# Editing a nanobody against a class IV aminotransferase

The surface covered by the binder is mostly helical, with small and hydrophobic side chains bordered by polar loops and the edge of a strand. It belongs to a class IV aminotransferase from Clostridium cochlearium, and the sequence shown may be a single domain of that protein. The binder is a 113-residue nanobody (VHH), numbered sequentially rather than by an antibody scheme. All structures and binding outcomes here are computed; none is measured.

Target sequence: MIMFGKYYILNNNIKNLREFDDNIIKGRNTIYEVLKVERGVPLLLEDHIKRLKSTSKLTNLEIWLEESFIEESIKKLIEKNQVEQGSLKFLLNFENKDFICYFEGITFPSEEDFKEGVSTALYNKERENPNAKVLNQEFRKDLDKFIKDKGIFEAILVDRNGFITEGSKSNVFMVKGDKLITTPSKAVLPGITRKQVLDICNELNISVVEKYVNYKELKEVDGIFISSTPFDVLPVKNVDKINFKSSQNSFIVAIMNKYNERIDNYINTKK

Starting binder: EVQLVESGGGVVQPGGSLRLSCVASRIINKSHIRAWYRQTPGNQRDWLATITDQENPQYADSVKGRFTVSRDNAKNTVYLQMNSLRPEDTALYYCRDILETYWGQGTLVTVSS

Modelled complex:
């Protein structure tokens, strides 16, 4: 377990991180959100709350907390830890009716990672409920071990039919010519950054095709990027032994630049 | 307020060459990713090539090996060198900044004997 800062929140209490008991995050009926704090601002908070509600409906787990309580808890934790940049995770454990909010100790992509792209590998694994963000410790542990053992940045999941679905912590996009290809929305986690990417493509008149891509077709793809709240729009330089000039791809670069502009505007409107 | 002006079109014989230019009226903010498209009557615009501000070119399969995109940042100009032209290359050619949504008038290329 990797955590960041001095404090976390358990229900109504700000507690010292030294008191953290891993057991409070191990419940099976736990839904969660992870958001990025940038320049002290919780990014796209509205969308994260909306997704939390969607997950609640999909799992038939009725949220017992007011939205305002969650939002104020996030603000309070940012202020108490004096965080400018971080990955904030909050969980609703329905087994115990516990709300937990803390900063994850994650490694954000470096400038070099955005400039060169990151390494990935294929992994045969399916989410049990692809549209819901439900805590699954076994699924996460298995994927984290694979990523570590391979020395890669992200795993790209392949279903039983050989189709690319998503990353372990991200959505996957492929570029062929002037078209963007991504897995149909019904088959993947409803990524908040994925929504931003699709909106950007619409704004820029970049054609998007939602279809399944078999892993055997990867050699025909011109570029690949992943998207998630902590990773932004991040080019992929290889999938296993197949290399891609993703960070040099005009359409990927355009999407990255527009995303960064949108985030800057979001932050400026919140200050 | 940025205007992109295409020029260099004309009539050329099959197998011939033309160089198209795309000049921006003013320096465009930050990302200057330029793309070339072409359009025949009754059809959608087809993407041909892009070039990033780092001078990384990309090409559609239909023109790879025959067309070359390049840029001169000092002149805020992007070029499309078209070699081994075929009658099928007859079209109205457009350039645009990929981060913008507007289209210019285009420049007409006619390939005929």
């Amino acid at each position: 377990m990797i955590m960041f800062g001095k404090y976390y929140i358990l229900n109504n209490n700000i507690k010292n991180l030294r008191e953290f008991d891993d057991n409070i995050i191990k419940g099976r009926n736990t839904i969660y959100e992870v958001l990025k704090v940038e320049r002290g601002v919780p990014l796209l908070l509205e969308d994260h709350i909306k997704r939390l509600k969607s997950t609640s409906k999909l799992t038939n787990l009725e949220i017992w907390l007011e939205e305002s309580f969650i939002e104020e808890s996030i603000k309070k934790l940012i202020e108490k830890n004096q965080v400018e940049q971080g990955s904030l995770k909050f969980l609703l454990n329905f087994e115990n009716k516990d709300f937990i909010c803390y900063f994850e100790g994650i490694t954000f992509p470096s400038e070099e990672d955005f400039k060169e792209g990151v390494s990935t590998a294929l992994y045969n694994k399916e989410r049990e409920n692809p549209n819901a963000k439900v805590l699954n410790q076994e699924f996460r542990k298995d994927l984290d071990k694979f990523i570590k053992d391979k020395g890669i940045f992200e795993a790209i999941l392949v279903d039983r039919n050989g189709f690319i679905t998503e990353g372990s912590k991200s959505n996957v996009f492929m570029v062929k010519g002037d078209k963007l290809i991504t897995t149909p929305s019904k088959a993947v986690l409803p990524g908040i950054t994925r929504k931003q990417v699709l909106d950007i493509c619409n704004e820029l008149n970049i054609s998007v095709v939602e279809k399944y891509v078999n892993y055997k077709e990867l050699k025909e793809v011109d570029g690949i990027f992943i998207s998630s709240t902590p990773f932004d729009v991040l080019p992929v330089k290889n999938v296993d032994k197949i290399n891609f000039k993703s960070s040099q791809n005009s359409f990927i670069v355009a999407i990255m630049n527009k995303y960064n502009e949108r985030i800057d505007n979001y932050i400026n409107t919140k200050k | 307020e940025v205007q992109l002006v295409e020029s260099g079109g004309g009539v050329v014989q099959p197998g011939g060459s033309l160089r198209l230019s795309c000049v921006a009226s003013r320096i465009i903010n930050k990302s200057h990713i330029r793309a070339w498209y072409r359009q025949t009557p009754g059809n959608q615009r087809d993407w041909l090539a892009t070039i990033t501000d780092q001078e990384n070119p990309q090409y559609a399969d239909s023109v790879k090996g025959r067309f070359t995109v390049s840029r001169d940042n000092a002149k805020n100009t992007v070029y499309l060198q078209m070699n081994s032209l075929r009658p099928e290359d007859t079209a109205l050619y457009y350039c645009r900044d990929i981060l913008e949504t507007y289209w210019g008038q285009g420049t007409l290329v006619t390939v005929s004997s």

In the starting model, the binder's CDR1 meets target Val253, Ala254 and Asn257, while CDR2 lies along Gln248, Asn249 and Ser250. CDR3 reaches Leu204, Phe251 and Ala254, and framework Trp47 rests against Gly177, Asp178 and Phe251. Each variant is made from and compared with the parent, the best design up to that point. Edited residues always belong to the binder.

## 1. Ile98Ala and Thr101Gly

Both edits shrink CDR3 side chains. Ile98 lies against target Phe251, and Thr101 grazes Glu203. The pair gives a much worse predicted binder, and the parent stays.

The variant has no reliable docked position. Alanine probably covers too little of the phenyl ring, and glycine may loosen the loop, but the two effects cannot be separated.

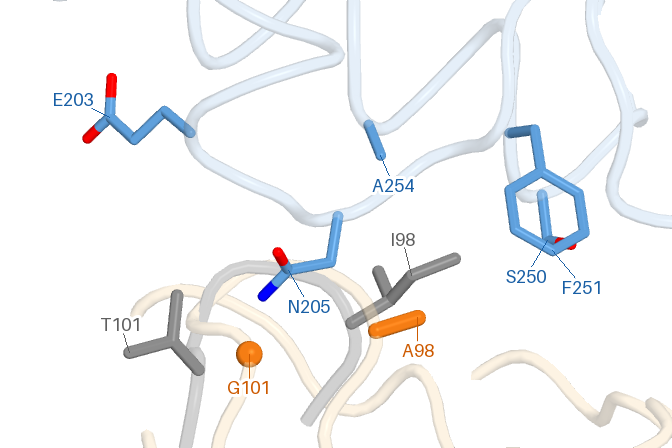
Ile98Ala and Thr101Gly with target Glu203, Asn205, Ser250, Phe251 and Ala254, showing old side chains in gray, new ones in orange and target residues in blue. Only one of the repeated predictions is pictured each time, with dashes for its possible hydrogen bonds; the text goes by what most predictions agree on, which may be fewer bonds.

## 2. Asp53Glu and Asn56Phe

In CDR2, Asp53 has no lasting contact with the target, while Asn56 leans on target Gln248. With these edits adopted, the target is predicted to be held more tightly, and the variant becomes the parent.

Glu53 also lacks a lasting contact, and Phe56 keeps the one with Gln248. An aromatic ring offers a glutamine side chain a broader surface than asparagine does. This may explain the gain, although neither edit is tested alone.

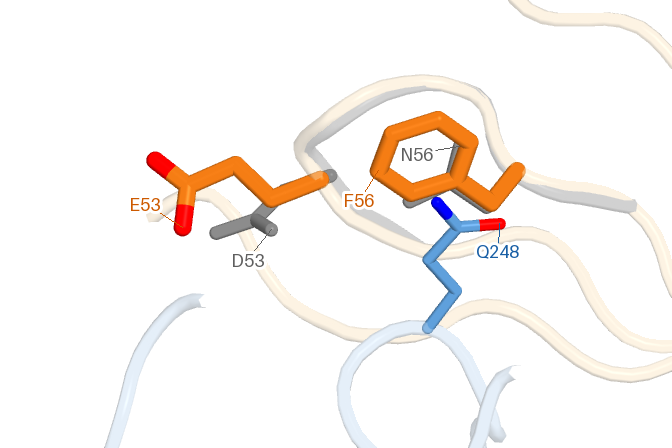
Asn56Phe and Asp53Glu, with target Gln248.

## 3. Phe56Leu and Ile98Glu

Phe56 covers target Gln248, and Ile98 touches Phe251. Given these edits, predicted binding drops sharply, so neither is kept.

No dependable arrangement of the complex emerges. Glutamate would put a negative charge beside a hydrophobic ring, where shedding water is costly. Leucine also gives up the flat face of Phe56, and either change could contribute.

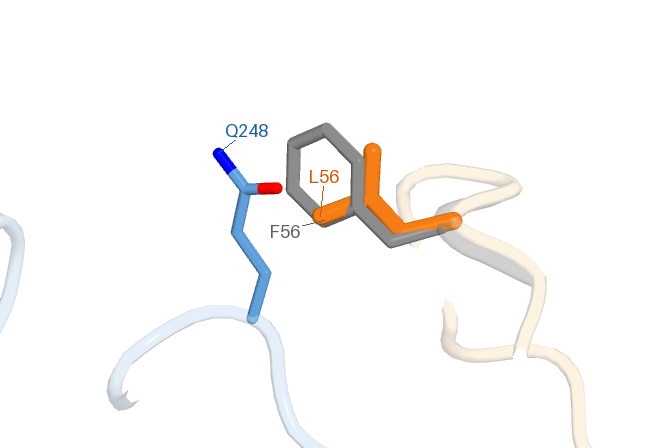
Phe56Leu near target Gln248, with the variant laid onto the parent's pose.

## 4. Ile51Tyr and Gln58Leu

Ile51 only brushes target Ser250. Gln58, also in CDR2, rests against Asn249 and Ser250 and hydrogen bonds to both the backbone and side chain of Ser250. Relative to the parent, predicted affinity decreases greatly, and the edits are discarded.

The binder's placement becomes uncertain. The leucine side chain cannot form hydrogen bonds, so it would leave the polar groups of Ser250 without this partner. The bulky tyrosine may also disturb CDR2.

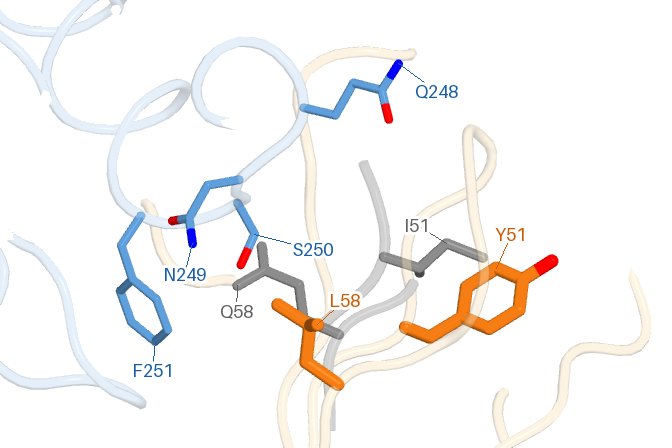
Gln58Leu and Ile51Tyr, with target Gln248, Asn249, Ser250 and Phe251.

## 5. Ile33Ala and Ile98Val

Ile33 in CDR1 sits on target Val253 and Ala254, while Ile98 meets Phe251. In this variant, modelled recognition of the target is far poorer, and the parent stands.

The model finds no convincing binding position. Both edits remove carbon from hydrophobic contacts, which plausibly leaves gaps along the helix. Ile33Ala is the larger truncation, but its share of the loss is unknown.

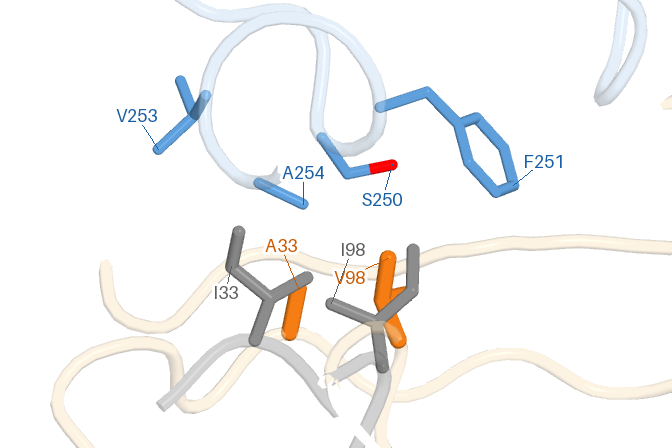
Ile98Val and Ile33Ala, with target Ser250, Phe251, Val253 and Ala254.

## 6. Ile51Ser and Gln58Tyr

Ile51 lies at the fringe of target Ser250, and Gln58 hydrogen bonds to that serine while touching Asn249. The result is a much worse predicted binder, which is set aside.

Its docking is too uncertain to assign contacts. Tyrosine can hydrogen bond, but its hydroxyl sits at the end of a rigid ring and probably cannot take the place of the amide. Serine at 51 may also remove hydrophobic support from CDR2.

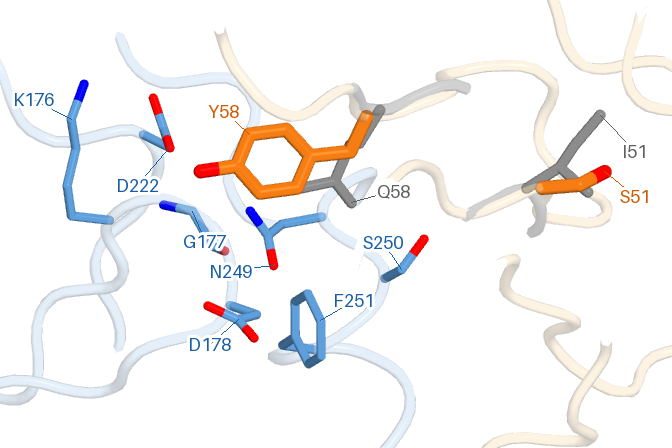
Gln58Tyr and Ile51Ser near target Lys176, Gly177, Asp178 and Asn249 to Phe251, with the variant laid onto the parent's pose.

## 7. Thr52Lys and Leu99Lys

Thr52 in CDR2 contacts target Ser250, and Leu99 in CDR3 nestles against Leu204 and Ala254. With lysine at both positions, the target is expected to be held far more weakly. The parent is retained.

No well-defined complex is obtained. Lysine at 99 would bring charge to a nonpolar patch, and at 52 it may be too long for the space beside Ser250.

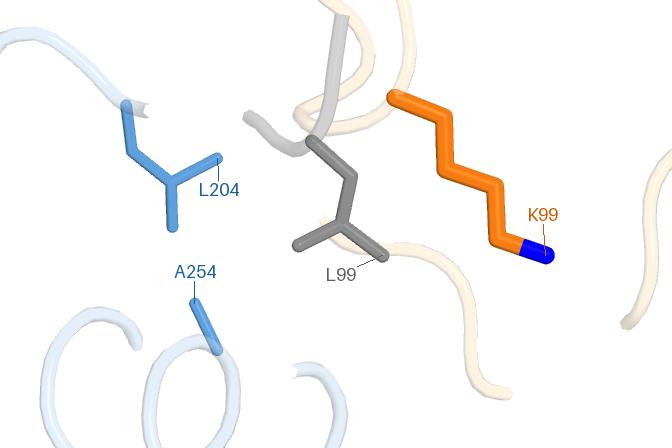
Leu99Lys near target Leu204 and Ala254, with the variant laid onto the parent's pose.

## 8. Gln58Arg and Leu99Asp

These edits replace Gln58, the hydrogen-bonding partner of target Ser250, and Leu99, which touches Leu204 and Ala254. Computed binding drops steeply, and neither edit goes forward.

The binder again lacks a trustworthy position. Losses with both lysine and aspartate at 99 suggest that this patch disfavors charge of either sign, though each comes with a second edit. Arginine at 58 may overreach Ser250.

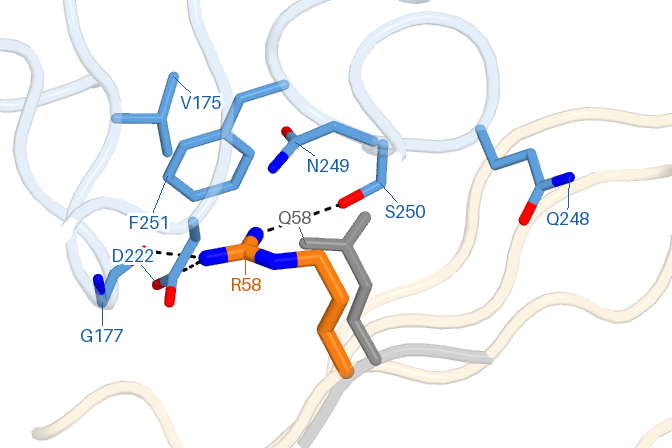
Gln58Arg, with target Val175, Gly177, Asp222 and Gln248 to Phe251.

## 9. Ile51Val and Arg96Lys

Ile51 skims target Ser250, and Arg96 in CDR3 hydrogen bonds to the backbone of Leu204. Predicted affinity is roughly maintained, and the parent remains in place.

Val51 keeps the light touch on Ser250, whereas Lys96 has no persistent target contact. The Arg96 hydrogen bond therefore seems dispensable here. Valine, branched and hydrophobic like isoleucine, appears to be an adequate substitute at 51.

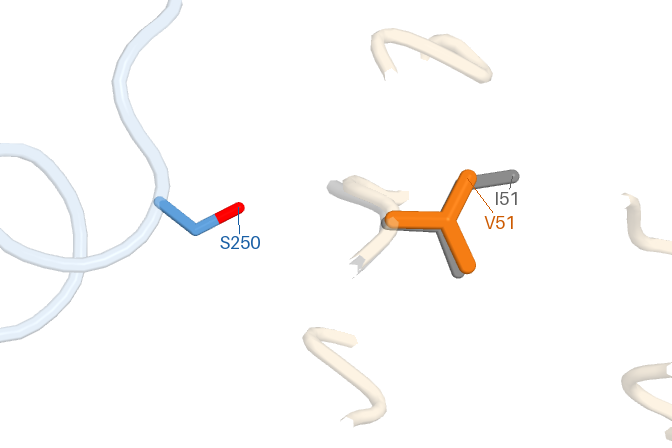
Ile51Val, with target Ser250.

## 10. Phe56Tyr and Gln58Asp

Phe56 lies on target Gln248, and Gln58 contacts Asn249 and hydrogen bonds to Ser250. Predicted recognition of the target is far poorer in this variant, which is not kept.

Tyr56 still lies on Gln248, and Asp58 keeps the hydrogen bonds to Ser250 while losing the packing against Asn249 and Ser250. The contacts do little to explain so large a loss. Partial burial of the new carboxylate or of the tyrosine hydroxyl is a possible cause.

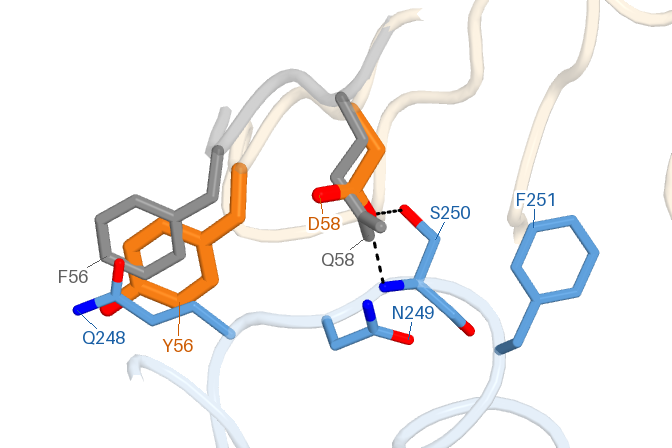
Gln58Asp and Phe56Tyr, with target Gln248, Asn249, Ser250 and Phe251.

## 11. Gln54Glu and Gln58Asn

Gln54 in CDR2 has no regular target partner, while Gln58 rests on target Asn249 and Ser250 and hydrogen bonds to the latter. The pair yields a better predicted binder, which becomes the parent.

Glu54 likewise has no regular partner. Asn58 keeps the hydrogen bonds to Ser250 and gives up the packing, just as Asp58 does. That packing thus seems unnecessary, and the contrast suggests a preference for a neutral side chain, although the accompanying edits differ.

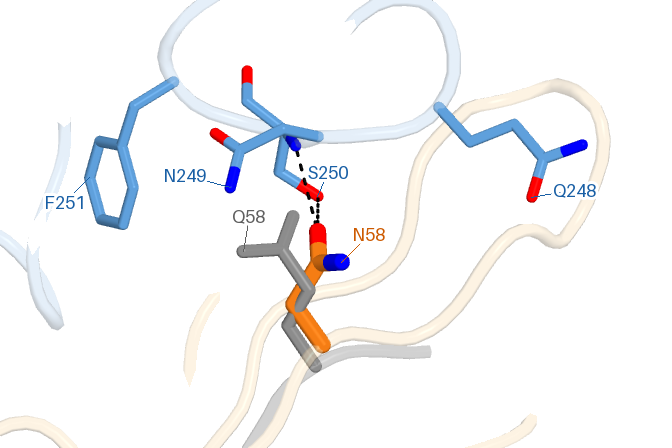
Gln58Asn, with target Gln248, Asn249, Ser250 and Phe251.

## 12. Glu55Gly and Thr101Asn

Glu55 in CDR2 makes no sustained target contact, and in the current parent Thr101 sits against target Leu204. With these edits, the target is predicted to be held more tightly, and both carry forward.

Gly55 makes no sustained contact either, and Asn101 only grazes Glu203 and Asn205. These contacts do not account for the gain. Glycine may ease the CDR2 turn or relieve repulsion from the binder's neighboring Glu53 and Glu54.

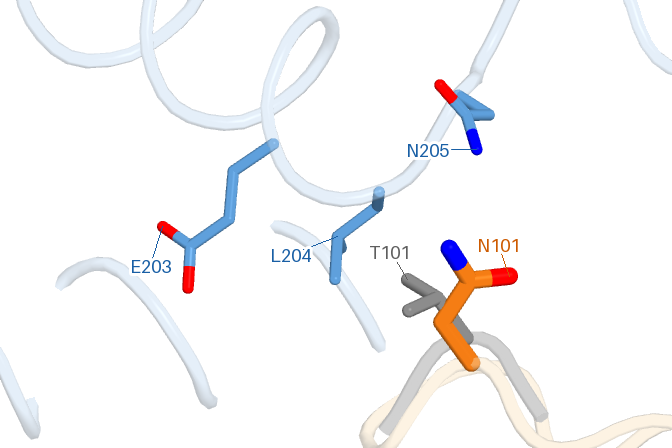
Thr101Asn, with target Glu203, Leu204 and Asn205.

## 13. Ser31Leu and His32Arg

In CDR1, Ser31 now only brushes target Asn257, and His32 has no stable target contact. Predicted binding stays about level, so the parent is unchanged.

Leu31 loses the touch on Asn257, and Arg32 picks up a similarly faint one. Both positions probably lie at the rim of the interface, where side chains can face the solvent.

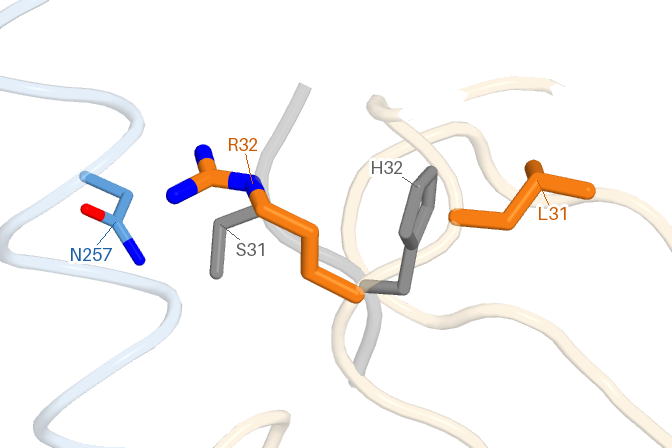
Ser31Leu and His32Arg near target Asn257, with the parent laid onto the variant's pose.

## 14. Asn58Ser and Ile98Arg

Asn58 hydrogen bonds to target Ser250, and Ile98 by now only lightly touches Leu204, Phe251 and Ala254. Against the parent, predicted affinity is approximately maintained, and the edits are not adopted.

The binder shifts on the target. Ser58 keeps the hydrogen bonds to Ser250 and adds contact with Phe251. Arg98 lies against Phe251 and hydrogen bonds with Asn205 through both its own backbone and the target's. Unlike alanine, valine or glutamate, arginine may be long enough to cover the ring while reaching a polar partner.

Elsewhere, binder Thr50 gains contact with Phe251, Thr52 meets Val253, and Glu54 hydrogen bonds to Asn257. Binder Ile33 loses Val253, Leu99 loses Ala254, and Arg96 loses its bond to Leu204. These gains and losses appear to cancel.

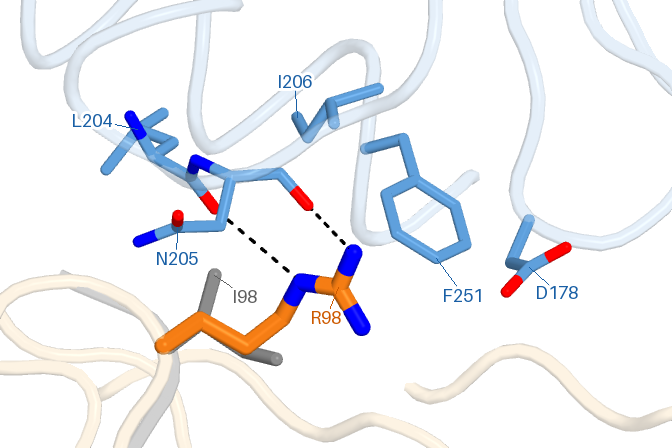
Ile98Arg near target Asp178, Leu204, Asn205, Ile206 and Phe251, with the parent laid onto the variant's pose.

## The best design and what the target favors

The best design is variant 12, which carries Asp53Glu, Gln54Glu, Glu55Gly, Asn56Phe, Gln58Asn and Thr101Asn. It is predicted to bind far better than the starting design, with a confidently modelled interface.

Best design: EVQLVESGGGVVQPGGSLRLSCVASRIINKSHIRAWYRQTPGNQRDWLATITEEGFPNYADSVKGRFTVSRDNAKNTVYLQMNSLRPEDTALYYCRDILENYWGQGTLVTVSS

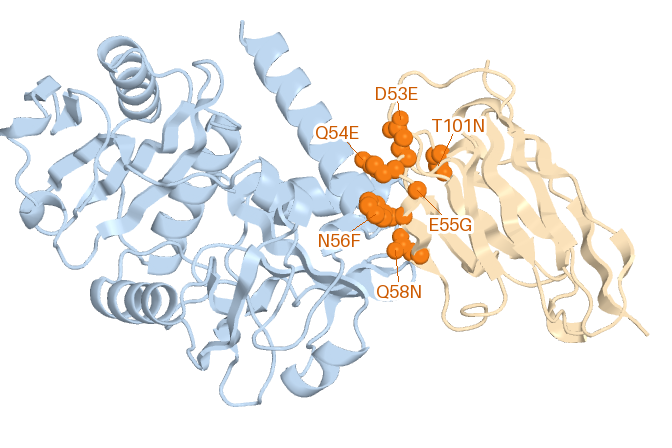
The whole complex, with the target in pale blue, the binder in pale orange and side chains that differ from the start as orange spheres.

The predictions favor hydrophobic cover for the target's helical face. Binder Ile33 lies on Ser250, Val253 and Ala254, Leu99 on Ala254 and Asn257, and Trp47 on Gly177, Asp178 and Phe251. Position 98 appears to need bulk near Phe251, from isoleucine or, in a shifted pose, arginine.

Target Ser250 is the polar anchor. It is flanked by binder Thr50 and Thr52 and appears to prefer a compact, neutral hydrogen-bonding residue at 58, such as asparagine or serine. Nearby, phenylalanine at 56 suits Gln248. At the edges, the best model has salt bridges from binder Lys30 to target Glu261 and from binder Asp61 to target Lys176, though no edit tests them. Positions 31, 32 and 96 tolerate the changes tried.

Because every edit comes in a pair, preferences at single positions remain inferences. With that limit, the predictions favor keeping a branched hydrophobic residue at 51 and avoiding smaller side chains at 33 and 98, glutamate at 98, lysine at 52, charge at 99, and nonpolar, bulky or charged residues at 58.